An arginine on one helix of the target, an antibiotic biosynthesis monooxygenase from an Alphaproteobacteria bacterium, lay between the CDR-H3 and CDR-L3 loops of a designed antibody Fv. Every structure and outcome here was computed rather than measured, with the effect of each mutation inferred from a model's assessment of the interface.

Target: MGGEPMLIVTGEIEIDPAAAEALRAAALPMMEATAREPGCRFYRFYQDVGRPGVFRVYEEWESQADLDAHMTTPHMAEWRRALGEIGVRRRQVRILSGATVREL

Starting Fv: VH: EVQLVESGGGLVQPGGSLRLSCAASGFTFSEYVFHWVRQAPGKGLEWVAYINTEFDSTSYADSVKGRFTISADTSKNTAYLQMNSLRAEDTAVYYCARGKRYRRFIFGYWGQGTLVTVSS VL: DIQMTQSPSSLSASVGDRVTITCRASQSISNALAWYQQKPGKAPKLLIYSASKLQSGVPSRFSGSRSGTDFTLTISSLQPEDFATYYCQQLYYSSPTLTFGQGTKVEIK

Numbering is sequential along each chain. Antibody residues are marked VH or VL, and unmarked residues belong to the target. The arginine, Arg36, donated hydrogen bonds to the backbone of VL Tyr92, VL Tyr93 and VL Ser95, while VH Phe105 lay against it. CDR-H2 met Met31 and Glu32 on the same helix and Arg44 on a strand, and CDR-H3 reached Arg41, Phe42 and Glu62. The starting Fv served as the first working design.

The variant VL Y93R/S95L altered CDR-L3, where both original residues hydrogen-bonded to Arg36 and the tyrosine also rested on Arg36, Glu37, Thr73, Pro74 and His75. The modelled interface deteriorated sharply, and the pair was discarded. No reliable binding mode emerged. Replacing a broad ring with a positive charge beside Arg36 was a plausible cause, although the leucine may have contributed.

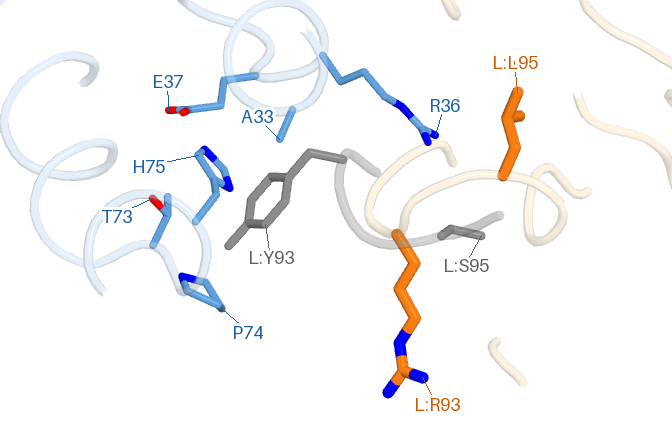
VL Y93R/S95L is overlaid on the earlier pose near Arg36, Glu37 and Thr73 to His75, with old side chains gray, new ones orange and target residues blue. Here and below, any dashes link polar atoms that lie close in one sampled model; the text goes by what most predictions agree on, which may be fewer bonds.

VH E54P was combined with VL Y92T. The glutamate, in CDR-H2, had formed a salt bridge with Arg44, and the tyrosine had engaged Arg36 through its backbone. The combination was predicted to destabilize the complex severely and was dropped. The model could not place the antibody with confidence. Proline cannot pair with arginine and restricts the backbone, while a branched threonine might have reshaped CDR-L3; the two effects could not be separated.

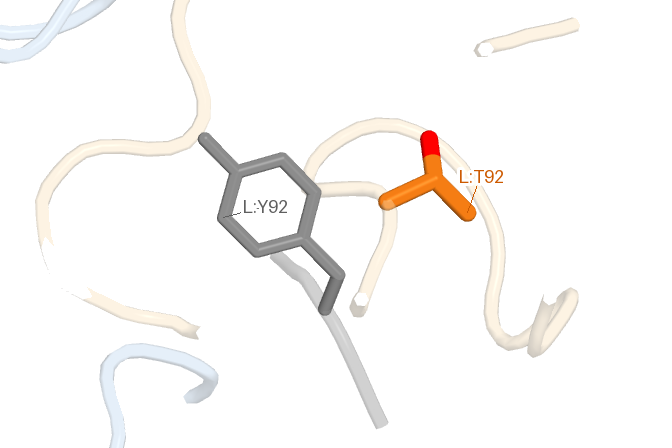
The VL Y92T site is shown, with no target residue near enough to be drawn.

Two conservative mutations were paired in VH Y102F/VL L98I. The CDR-H3 tyrosine had lain against Arg41 and Phe42, whereas the CDR-L3 leucine only grazed Arg36. The modelled interface deteriorated, so both original residues stayed. The pose became uncertain, leaving it unclear whether the missing hydroxyl or the altered branching was responsible.

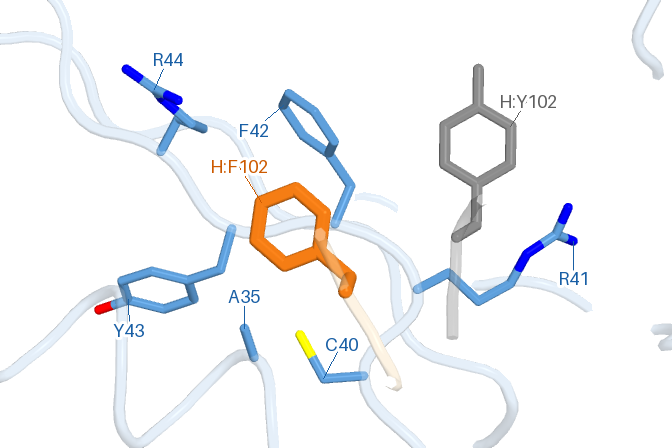
VH Y102F is superimposed on the earlier pose beside Arg41, Phe42 and neighbouring target residues.

In VL A32G/S94N, the CDR-L1 alanine had been in light contact with Pro38, and the CDR-L3 serine had no consistent partner. This variant was predicted to destabilize the complex and was set aside. It gave no dependable pose, and the sparse original contacts offered little explanation, though either mutation could have changed its loop's conformation.

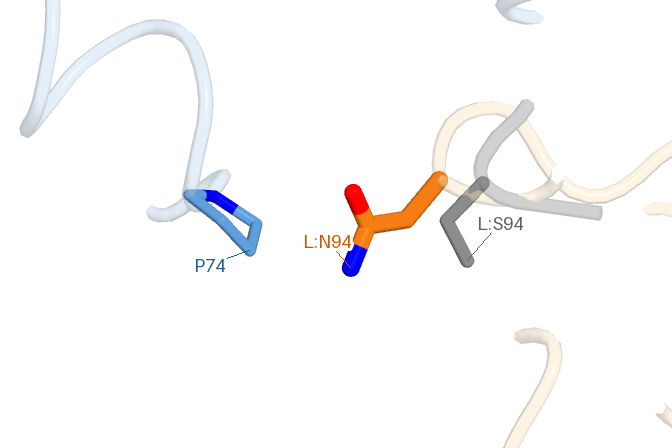
VL S94N is shown with Pro74 of the target.

VH F55A removed the CDR-H2 ring that covered Met31 and Glu32. The modelled interface deteriorated, and phenylalanine was retained. With no trustworthy pose to inspect, the simplest inference was that a methyl group could not cover the nonpolar patch on this helix.

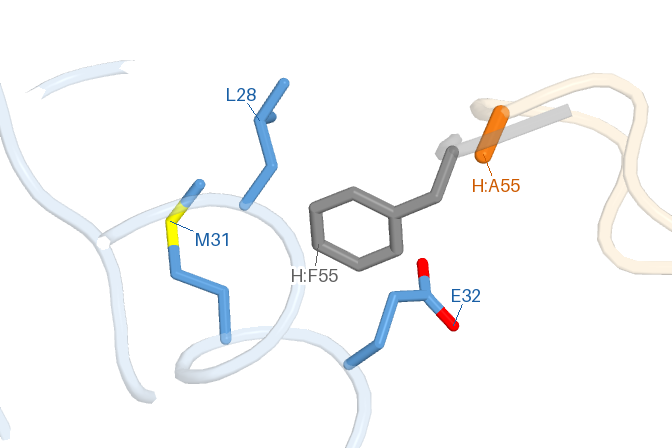
VH F55A is shown opposite Leu28, Met31 and Glu32.

The variant VH Y102D/VL S50N exchanged the tyrosine on Arg41 and Phe42 together with a CDR-L2 serine that brushed Pro38. It was predicted to stabilize the complex and became the working design. VH Asp102 formed a salt bridge with Arg41, while VL Asn50 settled against Pro38 and hydrogen-bonded to its backbone. A salt bridge between VL Lys53 and Glu62 was lost. Both new side chains suited their partners, so the gain could not be assigned to either alone.

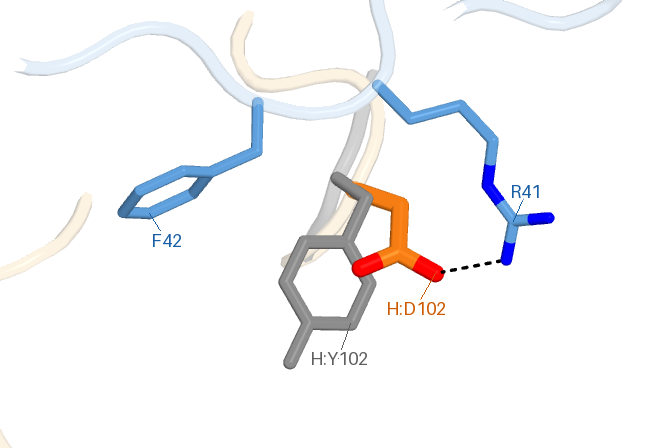
VH Y102D is shown beside Arg41 and Phe42.

VH D102G then took away the carboxylate paired with Arg41. The modelled interface deteriorated, and the aspartate stayed. Glycine only skimmed Cys40, Arg41 and Phe42, and VL Asn50 lost its hold on Pro38. The result suggested that the aspartate contributed in its own right, through its charge or by keeping the loop less flexible.

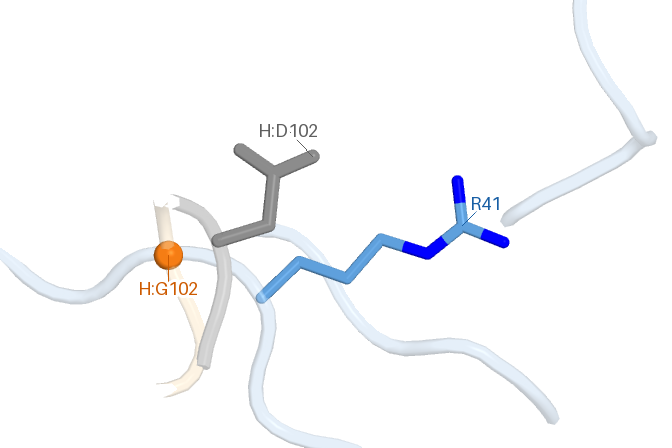
VH D102G is shown facing Arg41.

VH R103G was tried with VL L91F. The CDR-H3 arginine had formed a salt bridge with Glu62 but also lay close to the like-charged Arg41; the CDR-L3 leucine had made glancing contact with Arg36. Together they were predicted to destabilize the complex, and neither was kept. The glycine just reached Cys40, and the new ring grazed Arg36 and Pro38. Contacts appeared elsewhere, including a hydrogen bond from VH Tyr50 to Glu32, but those linking VL Tyr93 to Arg36 and VL Asn50 to Pro38 were lost. A looser CDR-H3 or a bulkier CDR-L3 could have shifted the fit.

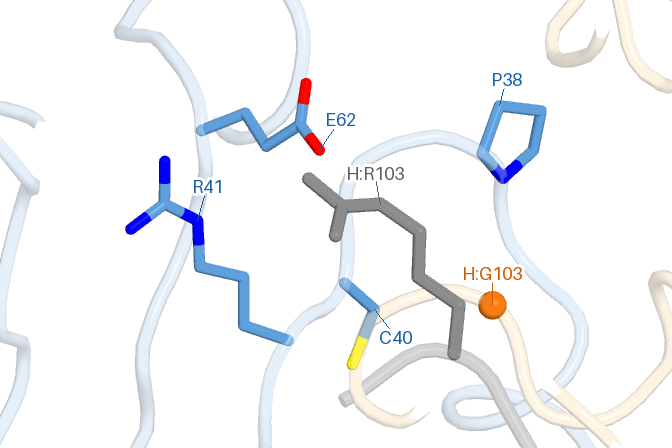
VH R103G is shown among Pro38, Cys40, Arg41 and Glu62.

In CDR-H2, VH E54K/S57P replaced the glutamate paired with Arg44 and the serine hydrogen-bonded to Glu32. The modelled interface deteriorated drastically, leaving the working design unchanged. No credible pose was found. Lysine would be expected to repel Arg44, and proline has no hydroxyl to offer Glu32, so either could have been damaging.

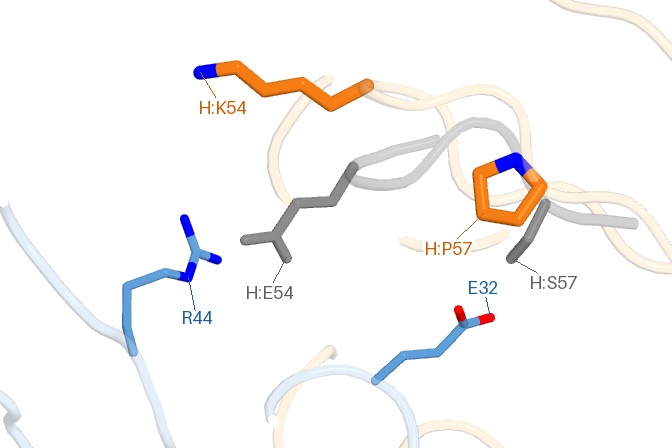
VH E54K/S57P is laid over the earlier pose next to Glu32 and Arg44.

VL A32G was next made alone, deleting the methyl group at the edge of Pro38. It was predicted to destabilize the complex and was rejected. The glycine had no steady contact with the target. VL Tyr93 gained packing on Glu37 but lost its hydrogen bond to Arg36, and VH Arg103 no longer lay against Glu62. This small side chain may have helped position the neighbouring loops.

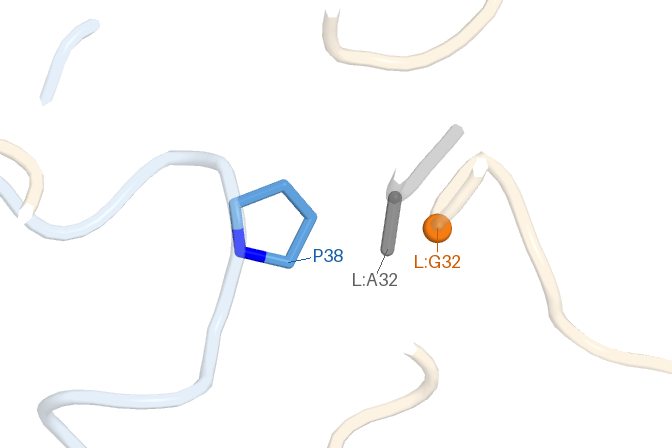
VL A32G is shown beside Pro38.

VH F105W enlarged the CDR-H3 ring resting on Arg36. The modelled interface improved, and tryptophan entered the working design. It packed against the same arginine, although VH Arg103 gave up its packing on Glu62. An indole offers a broader, more electron-rich face than a phenyl ring, which probably suited the arginine's flat, positively charged end.

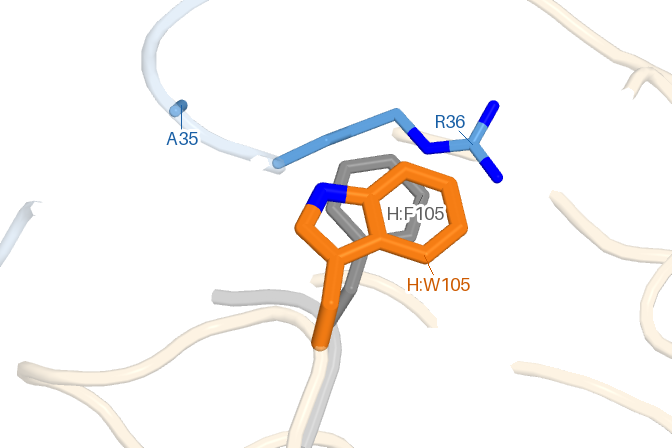
VH F105W is shown with Ala35 and Arg36.

VH R103S shortened the arginine that still paired with Glu62 while lying near Arg41. The mutation was predicted to stabilize the complex and was carried forward. Serine made only faint contact with Cys40 and Glu62, and VL Asn50 lost its hydrogen bond to Pro38, but VH Asp102 now packed against Arg41. Relief of charge repulsion apparently outweighed the lost salt bridge. The earlier glycine had removed that charge too, but it added flexibility and came with a second mutation.

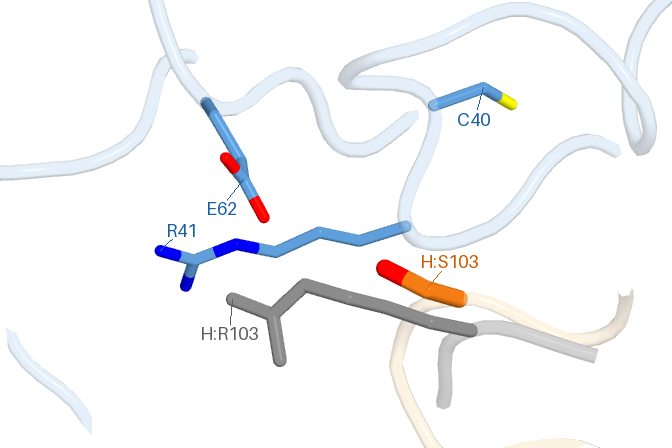
VH R103S is shown near Cys40, Arg41 and Glu62.

VL Y93M substituted a flexible chain for the ring spanning Arg36, Thr73, Pro74 and His75. A steep deterioration of the modelled interface followed, and tyrosine was kept. Methionine preserved the backbone hydrogen bond and touched Arg36, Glu37 and Thr73, but not Pro74 or His75. VH Asp102 also lost its packing on Arg41. The ring's reach therefore seemed important, consistent with the earlier variant carrying arginine here.

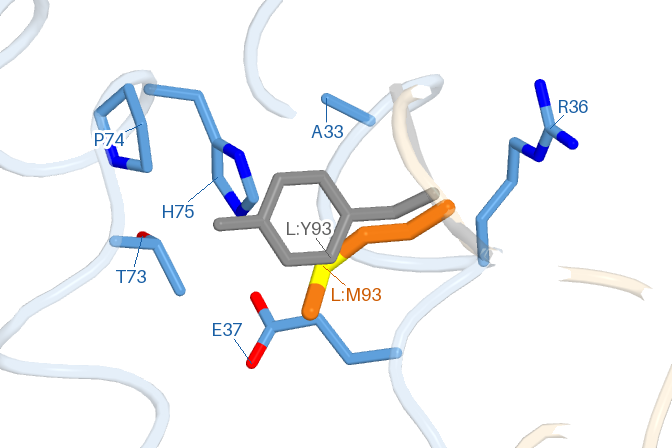
VL Y93M is shown between Arg36 and Glu37 on one side and Thr73, Pro74 and His75 on the other.

The CDR-L1 variant VL S30T/A32S modestly enlarged two residues at the fringe of Pro38. The modelled interface improved, and both mutations joined the working design. Each still only grazed the proline, while VL Tyr93 gained contact with Glu37. These contacts did not readily explain the gain, which may have reflected a subtle adjustment of the loops.

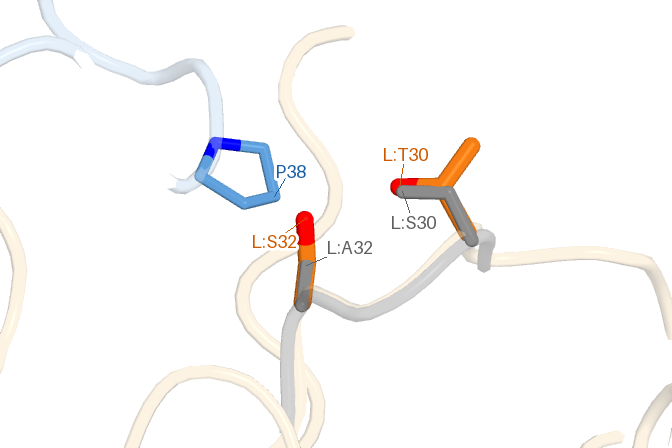
VL S30T/A32S is shown around Pro38.

VH F55R/S57Q replaced the phenylalanine, now covering Leu28, Met31 and Glu32, and the serine bonded to Glu32. The pair was predicted to destabilize the complex greatly and was not adopted. The arginine formed a salt bridge with Glu32 and touched Leu28 and Pro29, but left Met31, while the glutamine lay against Glu32 without a hydrogen bond. VH Asp102 gained contacts with Phe42 and Tyr43, VH Arg101 approached the like-charged Arg44, and the VL Lys53 salt bridge to Glu62, which had returned, broke. The new ion pair apparently could not make up for the lost nonpolar cover and the rearrangement.

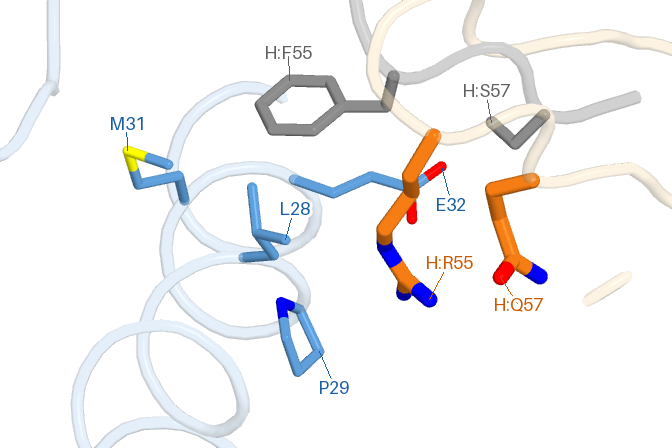
VH F55R/S57Q is shown against Leu28, Pro29, Met31 and Glu32.

The best design thus carried VH Y102D/R103S/F105W and VL S30T/A32S/S50N. Its modelled interface was confidently placed and greatly improved over the start.

Final Fv: VH: EVQLVESGGGLVQPGGSLRLSCAASGFTFSEYVFHWVRQAPGKGLEWVAYINTEFDSTSYADSVKGRFTISADTSKNTAYLQMNSLRAEDTAVYYCARGKRDSRWIFGYWGQGTLVTVSS VL: DIQMTQSPSSLSASVGDRVTITCRASQSITNSLAWYQQKPGKAPKLLIYNASKLQSGVPSRFSGSRSGTDFTLTISSLQPEDFATYYCQQLYYSSPTLTFGQGTKVEIK

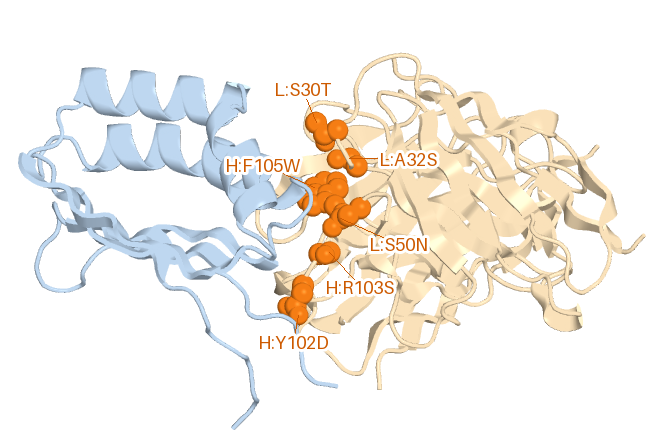
The whole final complex is shown with the target pale blue, the antibody pale orange and the side chains that differ from the start as orange spheres.

The predictions favored a binder that enclosed Arg36, with the CDR-L3 backbone accepting hydrogen bonds, tryptophan at VH 105 against the arginine, and tyrosine at VL 93 extending to Pro74 and His75. On the helix, they favored an aromatic ring at VH 55 over Leu28 and Met31. Near Arg41, the preference was for aspartate at VH 102 and a small, neutral serine at VH 103. The best design also kept VH Glu54 paired with Arg44 and VH Ser57 bonded to Glu32, and set small polar residues at VL 30, 32 and 50 around Pro38, although these were never tested singly. The predictions argued against giving up the rings at VH 55 and VL 93, placing positive charge beside the target's arginines, and introducing glycine or proline into the contacting loops.